Reshaping a nanobody for a Prochlorococcus DUF4177 protein

The starting design is a nanobody that sits against a helix and the neighboring strands of a DUF4177 domain-containing protein from Prochlorococcus. Its three binding loops, CDR1 to CDR3, all touch the target, as does its framework. Every structure and binding effect described here is predicted, not measured.

Target sequence: MANTINDIDIYYAVGNSNTKRQESEIASIMKIRNAAGWKLISTTTAVVETKNQFSNLYLFWEKDI

Starting nanobody: QVQLQESGGGTVQPGGSLKLSCSAAPEPSITVFFMGWFRQAPGQEREFVAGIFFRLGLIYYADSVKGRFTISRDNAMNAVYLQMNSVKAEDTAVYYCAARAQDEDAPEAEELSYWGQGTQVTVSS

Predicted complex (target, then binder):
């Protein structure tokens, strides 16, 4: 049986402003997680506050040990 | 453009300690959002060591250094430090500072990557 571990990153307050910075940060998180041996297995968003259009982005990671 | 300046490399005995420093000097339109360390031993691929995302405070370590190395940040100077404790022969490598940044003035800003020249760390008795 393969041994794996899981982890989650939460990127707070994904919204319709500062999108260039947010995209670069998220892309870099993915690259660094990959360099540390993690594979992205799933993502989801959850609305935190609809009036100001805030959501959180959840990144679900898996690594073989 | 972002200028990276590394310091602190040298020779250290097994079980000893060493502290590496890296500072970034970004141009005004450039926001550095990540700084970290990679290393390359002879005959090996460059591997991630430790890194920090400034805004989010997310810190990542390679498994091989967890519990022995600590990355920290100086907010005022766009600087990061790598405290290397309990060093082992396998830590011998050239250590590279890396930064990721975004140009806030660019209409289609891509992720920007910057690398230092590297500093040698040698663990020997």
């Amino acid at each position: 049986m393969a041994n794996t571990i899981n982890d989650i990153d939460i990127y707070y307050a994904v919204g319709n402003s500062n999108t260039k910075r947010q995209e670069s940060e998220i892309a870099s998180i993915m690259k660094i997680r990959n360099a540390a041996g993690w594979k992205l297995i799933s993502t989801t968003t959850a609305v935190v506050e609809t009036k100001n259009q805030f959501s959180n982005l959840y990144l679900f990671w898996e690594k073989d040990i | 453009q972002v200028q990276l300046q590394e310091s602190g490399g040298g020779t250290v005995q097994p079980g000893g300690s060493l502290k590496l420093s890296c500072s970034a000097a970004p141009e005004p339109s450039i926001t550095v959002f990540f700084m970290g360390w990679f290393r390359q031993a002879p005959g090996q691929e460059r591997e991630f060591v430790a890194g920090i995302f400034f805004r989010l405070g997310l810190i990542y370590y390679a498994d091989s250094v967890k519990g022995r190395f600590t990355i920290s940040r100086d907010n005022a100077m766009n600087a990061v430090y790598l405290q290397m404790n309990s060093v082992k022969a396998e830590d011998t490598a050239v250590y590279y500072c890396a930064a990721r940044a975004q140009d806030e003035d660019a209409p289609e800003a891509e992720e920007l990557s910057y690398w230092g020249q590297g500093t040698q760390v040698t663990v020997s008795s």

Numbering runs sequentially along each chain, not by an antibody scheme, and residues belong to the nanobody unless marked as the target's. F34, F48, F53, L56, L58 and Y60 gather around a greasy patch at target I29 and I32. R55 pairs with target E25, while CDR3 reaches the positively charged target K20, R21 and K31. Each candidate makes one or more swaps in the parent, the best design so far.

What does F53→Y do in CDR2? Result: it is predicted to destabilize the complex greatly. F53 rests against target S28, I29 and I32, where an added hydroxyl may be hard to accommodate. No reliable binding pose emerges to check that idea.

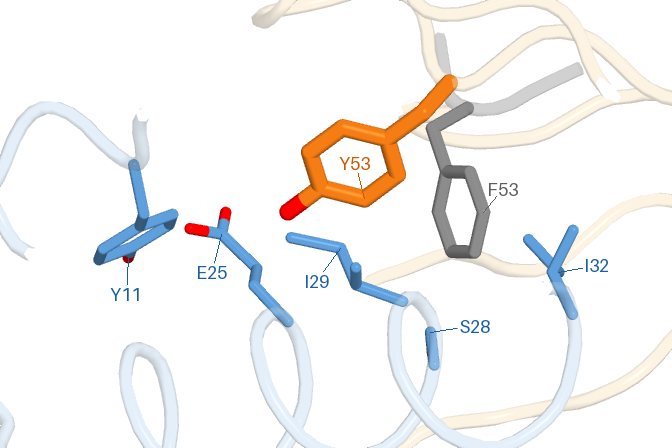
F53→Y near target S28, I29 and I32, with the old side chain gray, the new one orange and target residues blue. The close-ups each come from a single predicted structure, whose polar contacts are dashed; the text goes by what most predictions agree on, which may be fewer bonds.

What about smaller side chains, F53→V + L58→S? Result: the pair is predicted to destabilize the complex. Both original residues touch target I29, so shrinking them probably uncovers hydrophobic surface, though the new pose is uncertain.

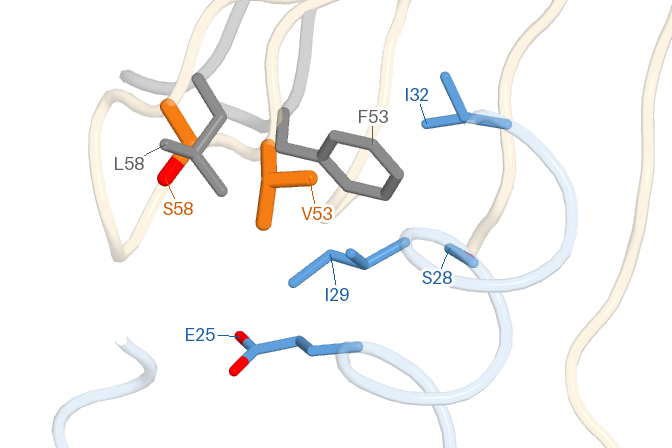
F53→V + L58→S beside target I29 and I32.

How does F53→Y + L56→A fare? Result: a large destabilization is predicted. Besides adding the hydroxyl, this trims a leucine that lies against target Y11 and I29. The nanobody cannot be placed with confidence, and alanine's share of the loss is unclear.

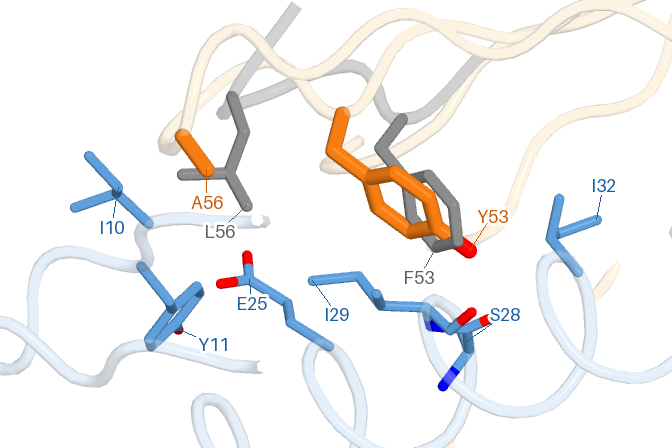
F53→Y + L56→A with target Y11, I29 and I32.

What happens with R55→G? Result: the swap is predicted to destabilize the complex severely. R55 forms a salt bridge with target E25 and a hydrogen bond with target Y11. The new pose is unresolved, but losing these bonds likely outweighs any relief from repulsion by target R21.

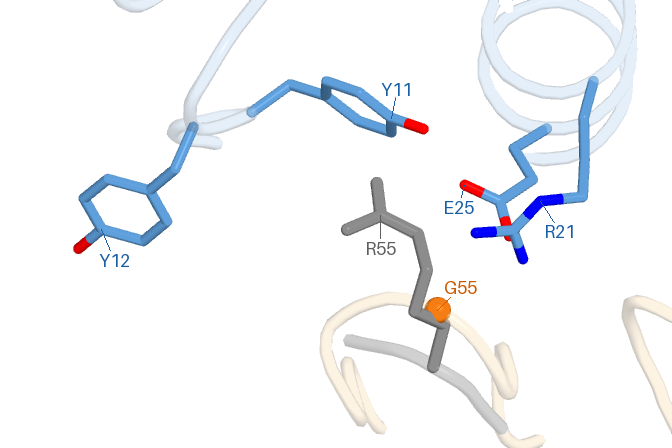
R55→G among target Y11, R21 and E25.

What does F53→L change? Result: predicted stability stays about the same, and the parent is kept. Leucine holds on to target I29, trading target S28 and I32 for E25. R55 gains a hydrogen bond to the target Y12 backbone, while F48 leaves target A35 and A36. An aromatic ring seems dispensable here.

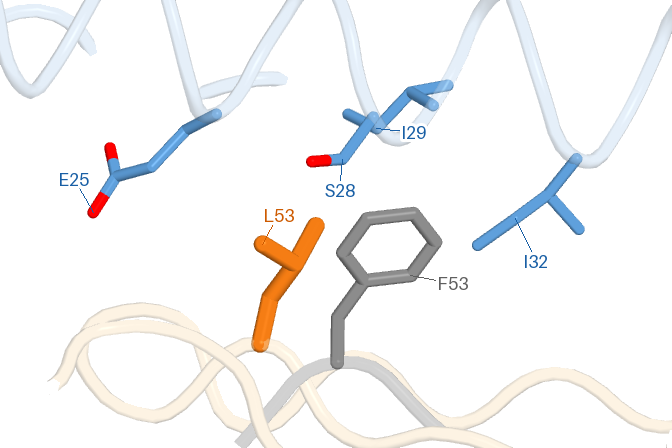
F53→L facing target E25, S28, I29 and I32.

How about F33→D + L56→F? Result: the modelled complex is destabilized. F33, in CDR1, lies on target S24 and E25, so aspartate could meet a like charge, while phenylalanine could crowd target Y11 and I29. Without a dependable pose, both explanations remain guesses.

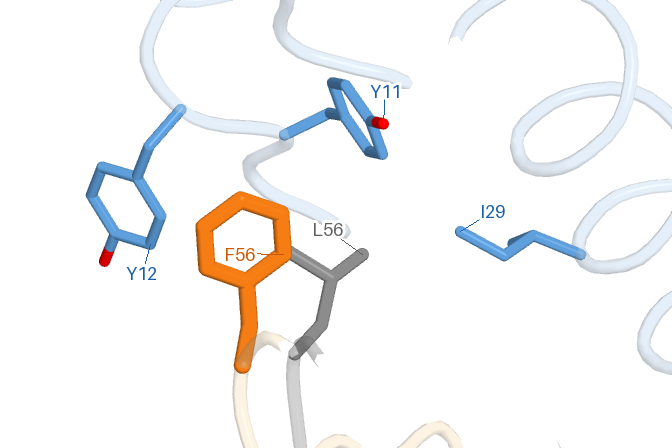
L56→F next to target Y11, Y12 and I29.

What does Q102→Y do in CDR3? Result: it is predicted to stabilize the complex, and this candidate becomes the parent. Like glutamine, tyrosine touches target K20 and R21, but its broad ring plausibly makes a better surface for their long, positive side chains. R55 also picks up a hydrogen bond to the target Y12 backbone.

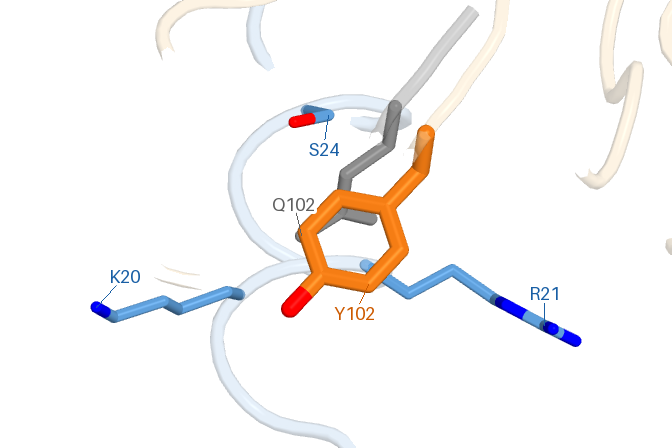
Q102→Y alongside target K20, R21 and S24.

How does F53→Y behave in this parent? Result: it is predicted to destabilize the complex. Tyrosine hydrogen bonds to target S28 and the backbone of target S28 and I29, but loses touch with target I32. F48 and L58 lose packing too, suggesting that the polar gains cost too much hydrophobic contact.

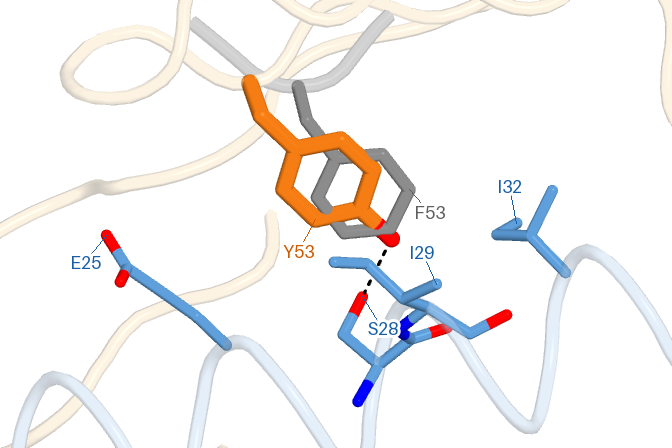
F53→Y by target E25, S28, I29 and I32.

What follows from R100→H? Result: the prediction is a stabilized complex, so H100 is carried forward. Arginine puts a positive charge close to target K31. Histidine, smaller and mostly neutral, probably eases that repulsion while hydrogen bonding to target S28 and nestling against target S28 and I32. Framework F38 now reaches target I32 as well.

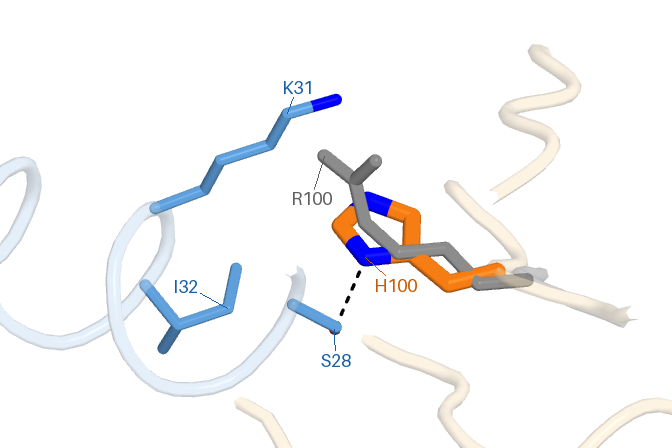
R100→H near target S28, K31 and I32.

What is the effect of R55→I + Y60→K? Result: together they are predicted to destabilize the complex sharply. Isoleucine touches target R21 but forfeits the bonds to target Y11 and E25. Lysine makes a salt bridge with target D9, yet gives up tyrosine's packing against target I32 and R33 and brings like charge near that arginine. Both swaps may contribute.

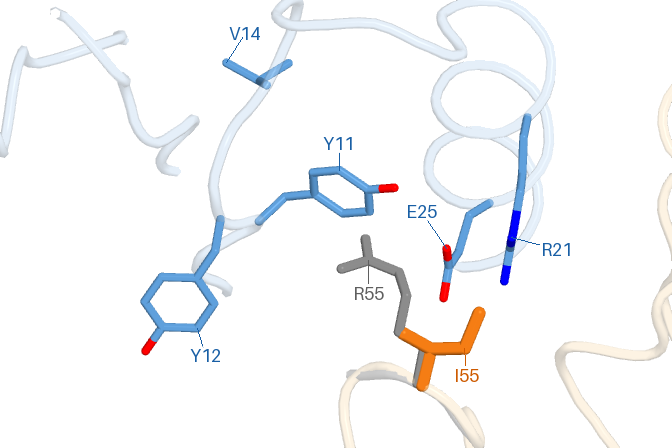
R55→I with target Y11, R21 and E25.

Does F33→Y make a difference? Result: predicted stability is essentially unchanged, and F33 stays. The ring still lies across target S24, E25 and S28. Its hydroxyl adds hydrogen bonding to target S24, perhaps merely replacing bonds to water, while E111 loses contact with that serine.

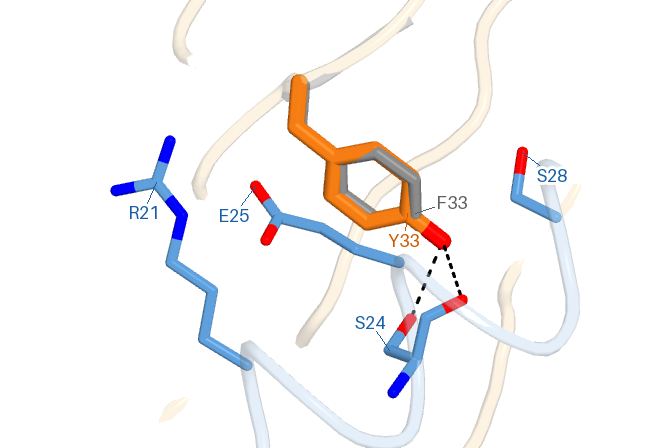
F33→Y over target S24, E25 and S28.

What about F53→Y + E108→G? Result: the pair is predicted to stabilize the complex, and both swaps enter the parent. Y53 again trades target I32 for hydrogen bonds at target S28 and I29. E108 only grazes target K20, whereas the backbones of G108 and A109 hydrogen bond to target S24, and P107 settles against target K20.

Glycine's flexibility may let CDR3 reseat itself, though the loop gives up backbone bonds to target K20. H100 and F38 also now cover target I32, which might make tyrosine easier to accept. Neither swap is tested alone in this parent, so neither can claim the gain.

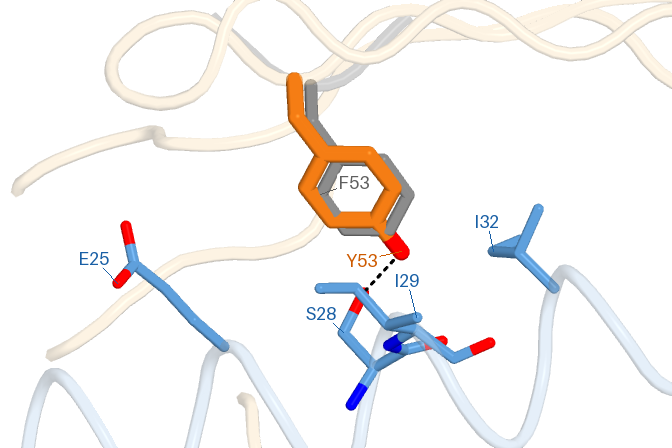
F53→Y against target S28, I29 and I32.

How does F33→E + R55→H turn out? Result: destabilization is predicted. Glutamate finds hydrogen bonds at target S24 and E25 but sits near the latter's negative charge. Histidine scarcely reaches target E25, losing the salt bridge and the bonds to target Y11 and Y12. The CDR3 backbone also lets go of target S24.

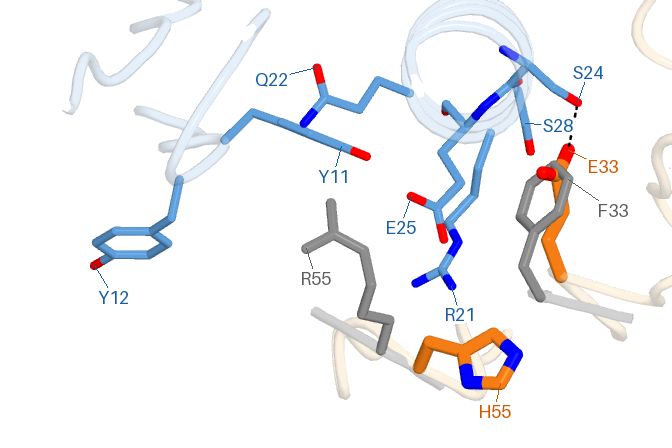
F33→E + R55→H amid target Y11, Y12, S24 and E25.

What comes of F33→V + E111→Y? Result: the computed stability holds about level, and the parent stands. Valine keeps only target E25 from the ring's contacts. Tyrosine gives up a salt bridge to target K31 but spreads across target S24, A27, S28 and K31, so gains and losses may cancel.

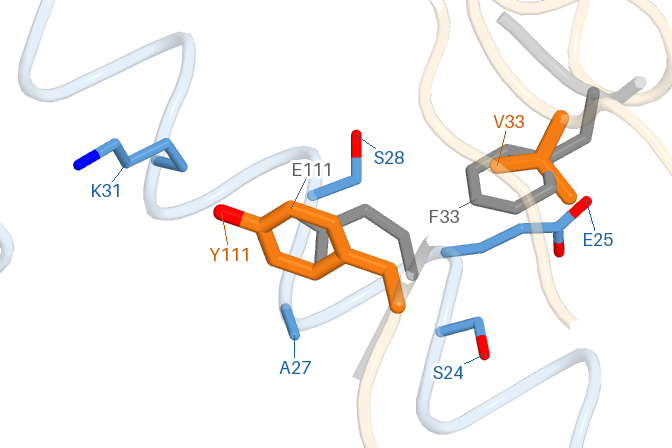
F33→V + E111→Y along target S24, E25, A27, S28 and K31.

What does removing a hydroxyl with Y102→F do? Result: no clear change in stability is predicted, so Y102 remains. Phenylalanine meets the same target K20 and R21, which suggests that the ring is what matters.

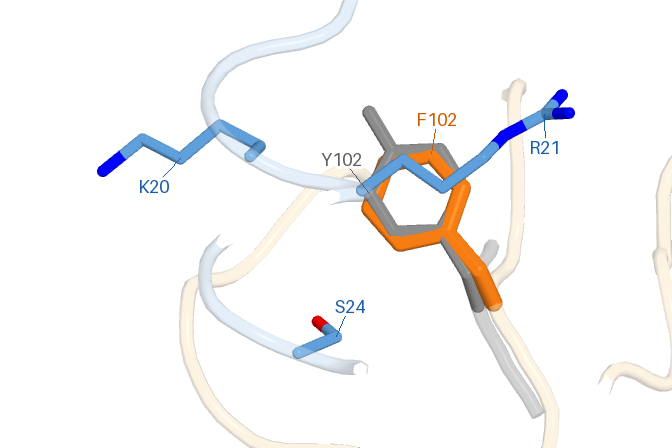
Y102→F beside target K20, R21 and S24.

And F34→Y + Y102→F? Result: the complex is predicted to be about as stable as with the parent, which is retained. Y34 touches target I32 as F34 does, and F102 adds target N18 to its neighbors without evident benefit.

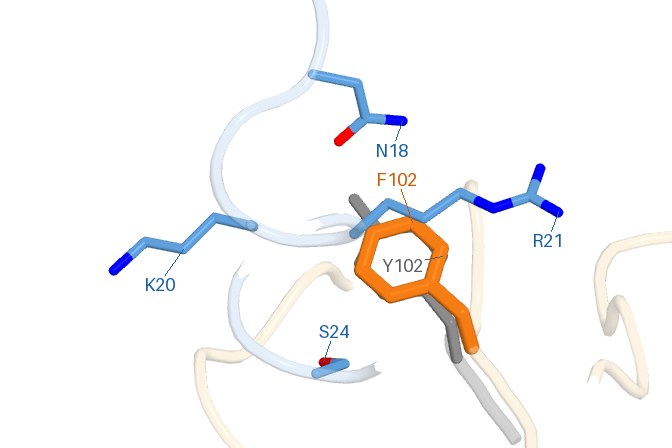
Y102→F near target N18, K20 and R21.

The best design carries F53→Y + R100→H + Q102→Y + E108→G and is predicted to form a far more stable complex than the starting nanobody.

Final sequence: QVQLQESGGGTVQPGGSLKLSCSAAPEPSITVFFMGWFRQAPGQEREFVAGIYFRLGLIYYADSVKGRFTISRDNAMNAVYLQMNSVKAEDTAVYYCAAHAYDEDAPGAEELSYWGQGTQVTVSS

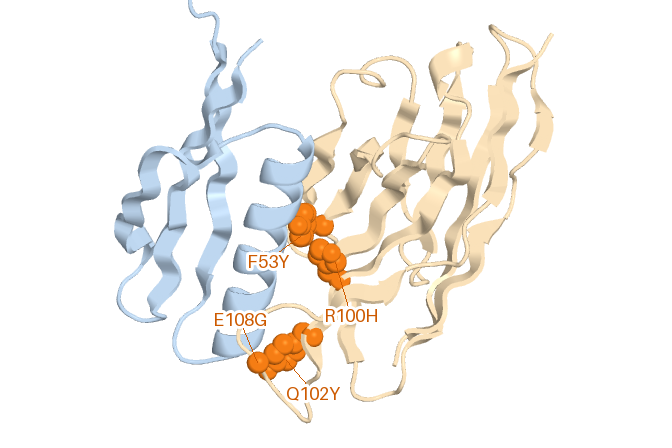
The whole final complex, with the target pale blue, the nanobody pale orange and side chains that differ from the start as orange spheres.

Against this target, the predictions favor hydrophobic and aromatic cover along the helix: F33 near target S24 and E25, and F34, F38, F48 and Y60 around target I32. They favor arginine at 55, reaching target Y11, Y12 and E25, since every candidate that replaces it does worse. Position 53 suits a sizeable side chain on target I29. Leucine matches phenylalanine there, while tyrosine features in a gain only alongside H100 and G108.

In CDR3, the predictions favor a ring at 102 against target K20 and R21, histidine at 100 by target S28 and I32, and, together with Y53, a glycine at 108 whose backbone meets target S24. Acidic side chains complete the modelled interface, with E110 and E111 at target K31 and D63 at target K63. The changes to avoid appear to be positive charge near target K31 and, judging only from paired swaps, negative charge at 33, lysine at 60 and very small replacements for the hydrophobic residues of CDR2.